Nanobody edits against a Microviridae nonstructural protein

The starting design is a nanobody that rests its CDR1 and CDR3 loops against a nonstructural protein from unclassified Microviridae, possibly just one domain of it. All structures and binding outcomes here are computational estimates, and none has been measured.

Target sequence: MKHVVCAVRDSAMGAYMRPFFVPSTGMAVRSFSDEVNRKGEDNAIASHPEDYEIWHVADFDDVSGAFVSPDVGCVRLARAKDLVKEAL

Starting nanobody: QVQLQESGGGLVQAGGSLRLSCAASERTFRIYNLGWFRQAPGREREFLAQITFDGGATYYAESVKDRTTISRDNAKNTVYLEMNNLNADDTGIYFCAAWTIFGGPKASSAYYWGQGTQVTVSS

Predicted structure:
């Protein structure tokens, strides 16, 4: 079974933050969108949405124990700035 | 739409135990970290416990860690809080909360909240 691995990319640093497993790329984007629009403290993504992106970086095969790159390389799923919603 | 719904509150005797349930929507249960806060009258919400969406880690407030267990049931999309040896200071409204995988366990970082369930500990 293959497990989806995503990471947030900080484009200001030019680096990927610590990767994490998610059930799907769609769910990763949804969770990232919710964080972009979360009101509250300690939210660098919401404070600087121009600097953050969510990426699909690998799949983990739980039979072989291998991390495998997506066929086309890492895939940018969304940019935080494109997910910001107008507040009411 | 309700994303989180608590149940299992009520009147409990001092020295007794509680077991609260938080039913989550399927989407919330699969990708959000889930946990519990409580709020006594006139006080701020207090973090109690969190379990990660994949069940890989649990976190507890230091003040309750020795008598508290958080767990999840993937078949029912439900998270449980068990707390033993209750006393009057445990009286309050208990809230289920959900964090994105990017947020920490602070109340200011929670994305969804339940309505709360009252727990009253009698002497």
């Amino acid at each position: 079974m293959k497990h989806v691995v995503c990471a947030v990319r900080d484009s200001a640093m030019g680096a990927y933050m610590r990767p994490f497993f998610v059930p799907s790329t769609g769910m990763a984007v949804r969770s990232f969108s919710d964080e972009v629009n979360r009101k509250g403290e300690d939210n660098a993504i919401a404070s600087h949405p121009e600097d953050y992106e969510i990426w699909h970086v690998a799949d983990f095969d739980d039979v072989s124990g291998a991390f495998v790159s997506p066929d086309v390389g890492c895939v940018r799923l969304a940019r935080a700035k494109d997910l910001v919603k107008e507040a009411l | 739409q309700v994303q989180l719904q608590e149940s299992g509150g009520g009147l409990v005797q001092a020295g007794g135990s509680l077991r609260l349930s938080c039913a989550a929507s399927e989407r919330t249960f699969r990708i959000y970290n889930l946990g519990w806060f409580r709020q006594a009258p006139g006080r701020e919400r207090e973090f109690l416990a969190q379990i990660t969406f994949d069940g890989g880690a649990t976190y507890y407030a230091e003040s309750v860690k020795d008598r508290t267990t958080i767990s999840r049931d993937n078949a029912k999309n439900t998270v449980y809080l068990e707390m033993n040896n209750l006393n009057a200071d445990d009286t309050g409204i208990y809230f289920c909360a959900a964090w994105t995988i990017f947020g920490g366990p602070k109340a200011s970082s929670a994305y969804y909240w339940g309505q709360g369930t009252q727990v009253t500990v009698s002497s």

Numbering runs sequentially along each chain, not by an antibody scheme. In CDR1, binder R30 and I31 lie against target P23 and M27, and binder Y32 hydrogen-bonds to target D34. In CDR3, binder F102 nestles among target V8, F20, S31, F32, E35 and I54, while binder T100, K106 and Y111 reach the target's acidic residues. Every edit is to the nanobody, and each variant is compared with the parent, the best design so far.

1. Problem: What does R30→T + S109→I do? Solution: It is predicted to impair binding. In the parent, binder R30 leans on target P23 and M27, and the backbone of binder S109 hydrogen-bonds to target R38. The variant has no reliable pose, and neither edit can be singled out.

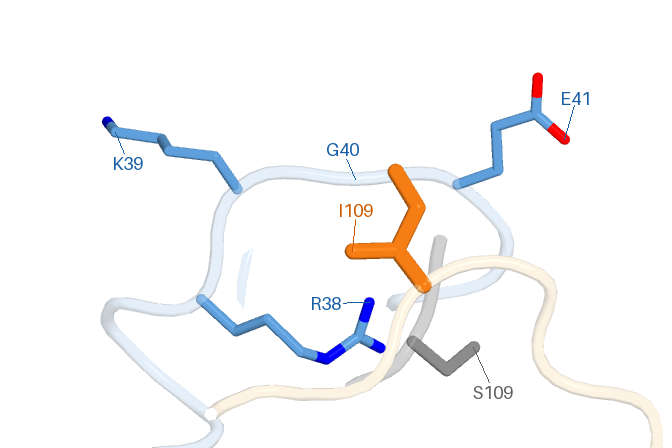
S109→I near target R38 and E41, laid onto the parent's pose, with the old side chain gray, the new one orange and target residues blue. Each close-up shows one of several predicted models, with close polar atoms joined by dashes; the text counts only contacts that most of the models share.

2. Problem: How does T100→H + Y111→I fare in CDR3? Solution: Predicted binding is weaker. Binder T100 hydrogen-bonds to target E35, and binder Y111 to target D34. Both hydroxyls go at once, and the variant cannot be placed with confidence, so their contributions remain entangled.

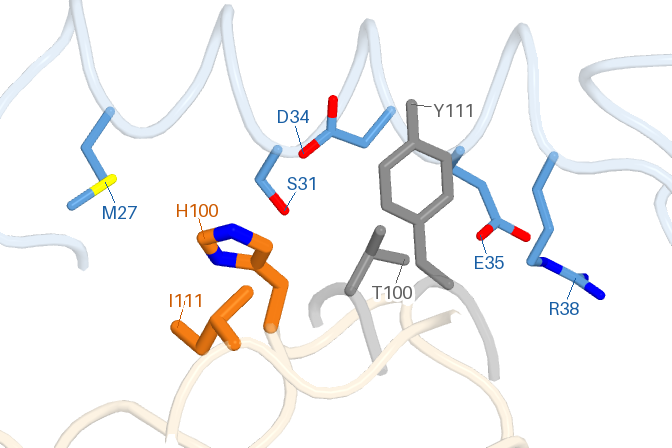
T100→H + Y111→I beside target D34, E35 and R38.

3. Problem: What follows from T100→A alone? Solution: Predicted binding is reduced. Alanine cannot make threonine's hydrogen bond to target E35 and offers less surface to target D34 and E35. Either loss could matter, though no dependable pose emerges.

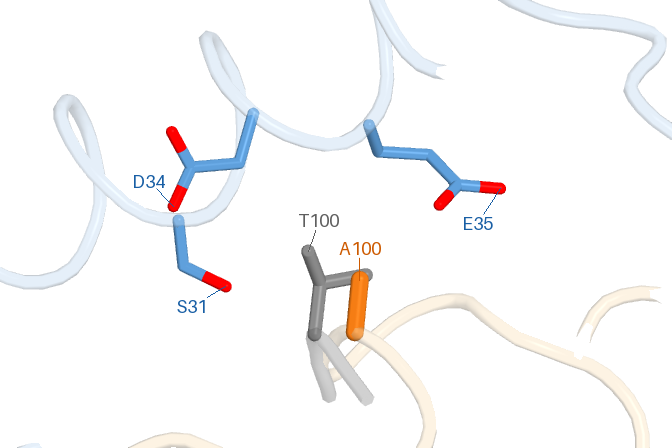
T100→A with target S31, D34 and E35.

4. Problem: What is the effect of Y111→F? Solution: Predicted binding is essentially unchanged. The hydrogen bond to target D34 disappears, but the ring still lies against target D34 and R38, suggesting that the hydroxyl is dispensable. Binder F53, in CDR2, also meets target P23. The parent stays.

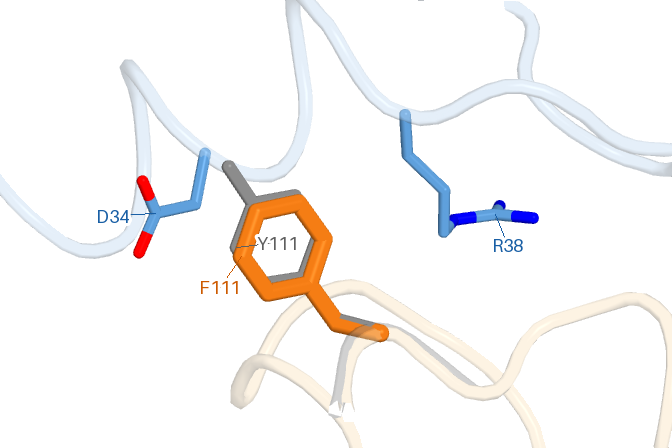
Y111→F beside target D34 and R38.

5. Problem: How does Y32→K in CDR1 compare? Solution: It is predicted to diminish binding. Lysine could in principle pair with target D34, but the pose becomes uncertain. A flexible chain may substitute poorly for a ring that holds a hydroxyl in place.

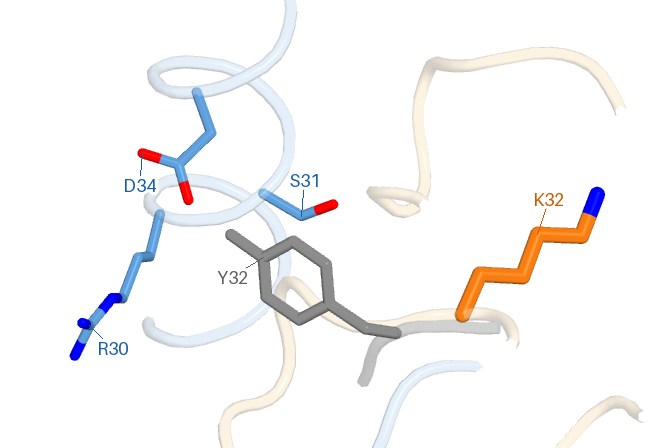
Y32→K, laid onto the parent's pose, near target R30, S31 and D34.

6. Problem: What happens with T100→S? Solution: Predicted binding is weaker. Serine keeps a hydroxyl that could reach target E35, yet no trustworthy pose results. Threonine's methyl group may supply packing or help orient that hydroxyl.

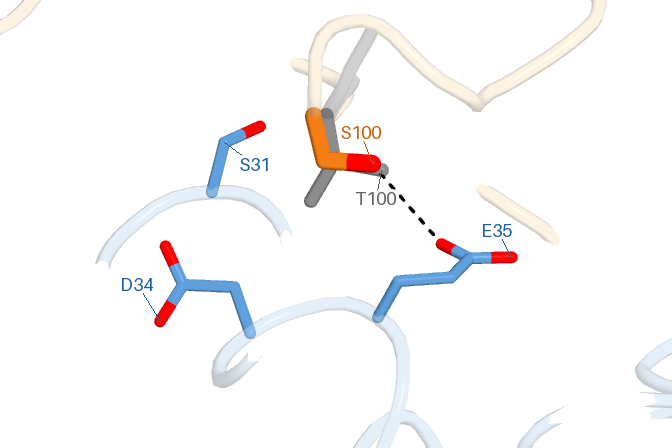
T100→S with target S31, D34 and E35.

7. Problem: And with T100→N? Solution: This edit is predicted to impair binding. Asparagine can donate a hydrogen bond, but its reach and shape differ from threonine's. The placement is unresolved, and polarity alone seems insufficient beside target D34 and E35.

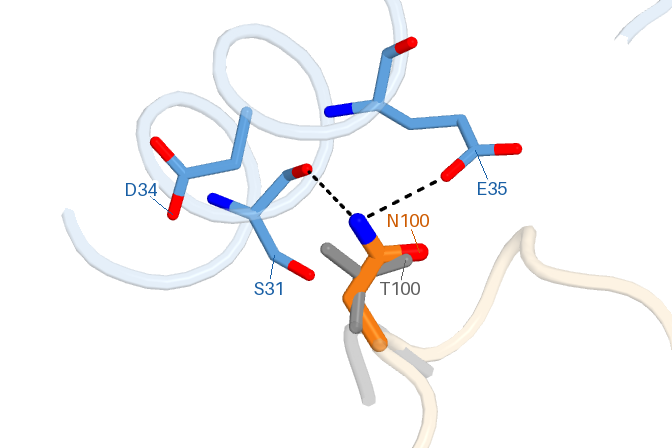
T100→N with target S31, D34 and E35.

8. Problem: What comes of G103→Y + A110→Y in CDR3? Solution: Predicted binding is reduced. These small binder residues only graze target E35 and R38, respectively. Large rings might crowd the interface or reshape the loop, but without a credible pose that remains a guess.

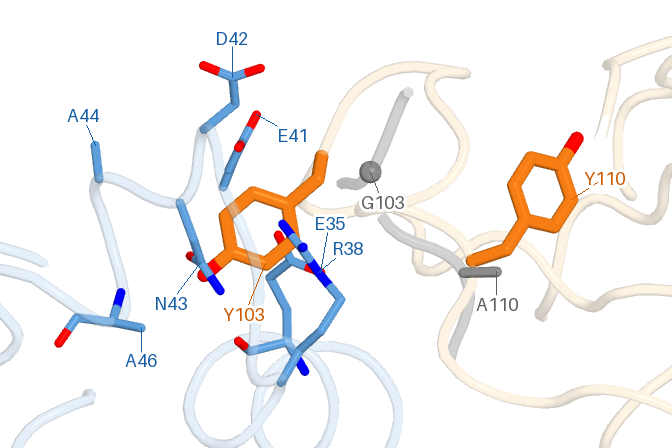
G103→Y + A110→Y, laid onto the parent's pose, near target E35, R38 and D42.

9. Problem: What does I31→E do in CDR1? Solution: Predicted binding is much stronger, and this variant becomes the parent. Isoleucine touched target V22, P23 and M27. Glutamate keeps the M27 contact and adds a salt bridge with target R30. Binder F53 now covers target P23 and M27, binder I101 meets target S31, and binder R30 leaves target M27. Charge pairing probably drives the gain, especially as target R30 starts out close to the like-charged binder R27.

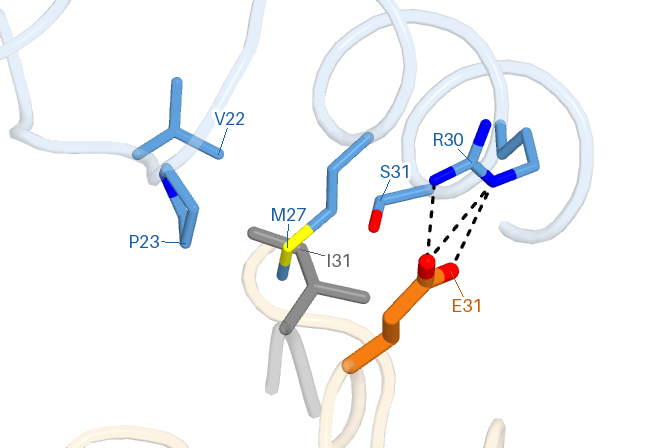
I31→E among target V22, P23, M27 and R30.

10. Problem: How does Y111→H fare? Solution: It is predicted to improve binding and is carried forward. In this parent, tyrosine rests on target D34 and R38 without a hydrogen bond, and histidine does likewise. Binder R27 gains packing against target R30, and binder Y32 against target D34. The smaller polar ring may let the charged surface settle closer.

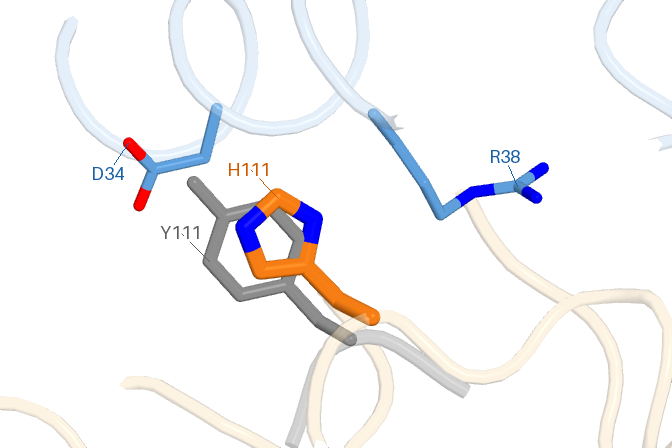
Y111→H beside target D34 and R38.

11. Problem: What about T28→I in CDR1? Solution: Predicted binding is about the same, so the edit is dropped. Neither side chain makes lasting contact with the target, which probably leaves the added hydrophobic surface nothing to cover.

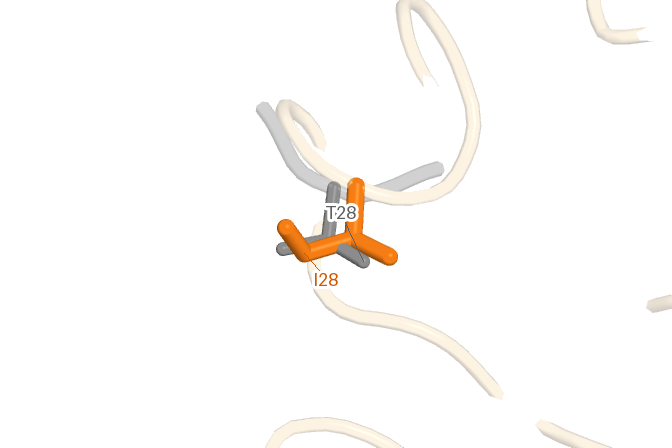
T28→I, with no target residue close enough to be drawn.

12. Problem: What is the result of G103→H + K106→H? Solution: Predicted binding is far weaker. Binder H103 packs against and hydrogen-bonds to target E35 and R38, and binder R27 gains a bond to the backbone of target R30. However, binder position 106 loses its salt bridge with target D42, binder S109 its backbone bond to target R38, and binder F102 its contact with target I54. The new bonds apparently fail to repay these losses, though neither edit is isolated.

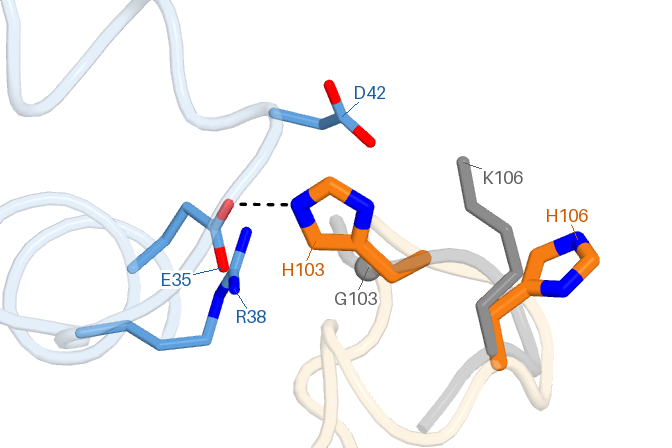
G103→H + K106→H with target E35, R38 and D42.

13. Problem: How does H111→D compare? Solution: It is predicted to diminish binding sharply, and no convincing pose remains. Aspartate might attract target R38, but it removes the ring and puts negative charge near target D34. Lost packing and repulsion are both plausible causes.

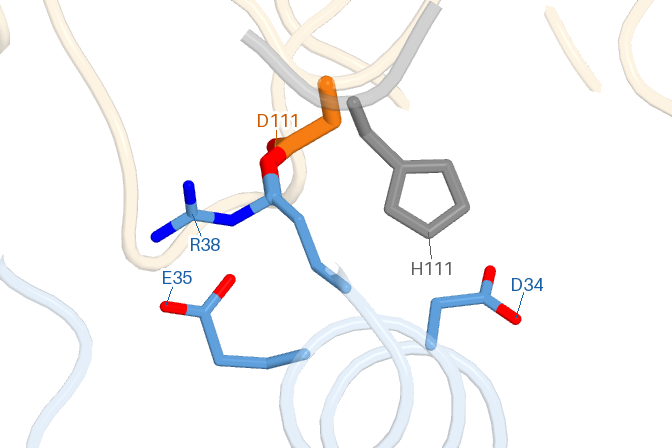
H111→D near target D34, E35 and R38.

14. Problem: What follows from Y32→W? Solution: Predicted binding is reduced. Tryptophan still touches target D34 but lacks tyrosine's hydrogen bond to it. Binder R27 loses a salt bridge with target D34, and binder F102 slips from target I54, although the backbone of binder I101 gains a bond to target S31. Together with the lysine variant, this suggests that both tyrosine's shape and its hydroxyl matter.

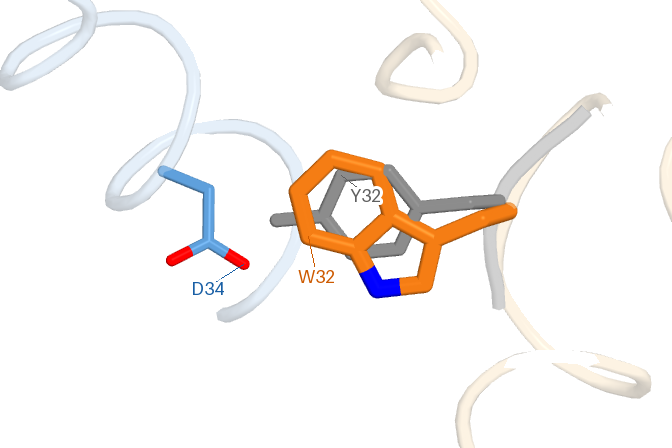
Y32→W beside target D34.

15. Problem: What does F102→Y + P105→R do in CDR3? Solution: The pair is predicted to boost binding, and both edits enter the parent. Binder Y102 retains phenylalanine's contacts in the largely hydrophobic pocket and adds a hydrogen bond to the backbone of target A28. Binder position 105 has no persistent target contact before or after. The new bond is an attractive explanation, but replacing proline could also alter the loop, so the credit cannot be assigned.

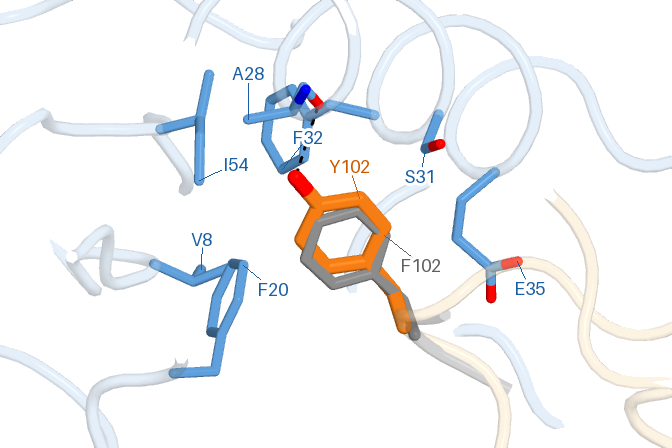
F102→Y among target V8, F20, A28, S31, F32, E35 and I54.

16. Problem: What is the effect of T100→I? Solution: Predicted binding is much weaker. Isoleucine is branched like threonine and still touches target E35, but loses the hydrogen bond to it and the contact with target D34. Binder Y102 lets go of target A28 and S31, and binder Y32 loses its packing on target D34, while binder I101 picks up target V22. Across the variants, position 100 appears to need a hydroxyl and a compact branch together.

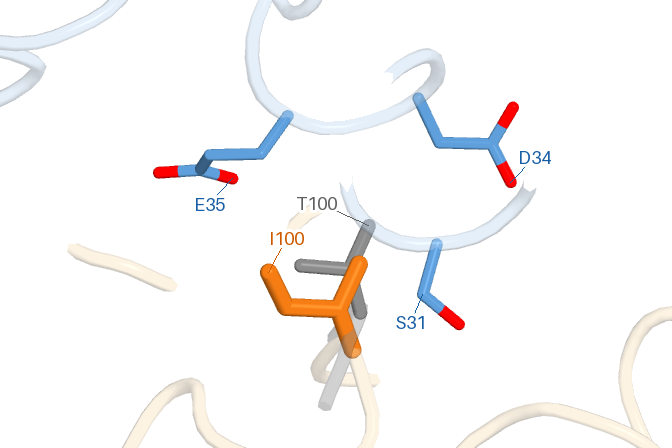
T100→I with target S31, D34 and E35.

The best design overall carries I31→E + F102→Y + P105→R + Y111→H. Its modelled interface is confident, and its predicted binding is much stronger than that of the starting design.

Final nanobody: QVQLQESGGGLVQAGGSLRLSCAASERTFREYNLGWFRQAPGREREFLAQITFDGGATYYAESVKDRTTISRDNAKNTVYLEMNNLNADDTGIYFCAAWTIYGGRKASSAHYWGQGTQVTVSS

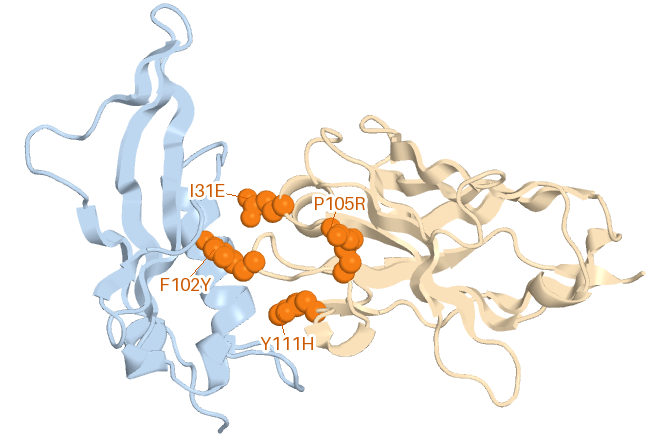
The whole final complex, with the target pale blue, the binder pale orange and side chains that differ from the start as orange spheres.

The predictions favor an aromatic anchor at binder position 102, filling the pocket around target V8, F20, F32 and I54, with tyrosine also able to reach the backbone of target A28. Along the target's helix, they favor glutamate at binder position 31 to pair with target R30, tyrosine at 32 to hydrogen-bond to target D34, and threonine at 100 to hydrogen-bond to target E35. Binder position 111 suits a ring against target D34 and R38, with histidine the best of those tried. Binder F53 and I101 add hydrophobic packing, and the backbones of binder S108 and S109 hold target R38.

The predictions argue against replacing binder T100 or Y32 and against aspartate at binder position 111. Bulk at binder position 103 is also suspect, although it appears only alongside other edits.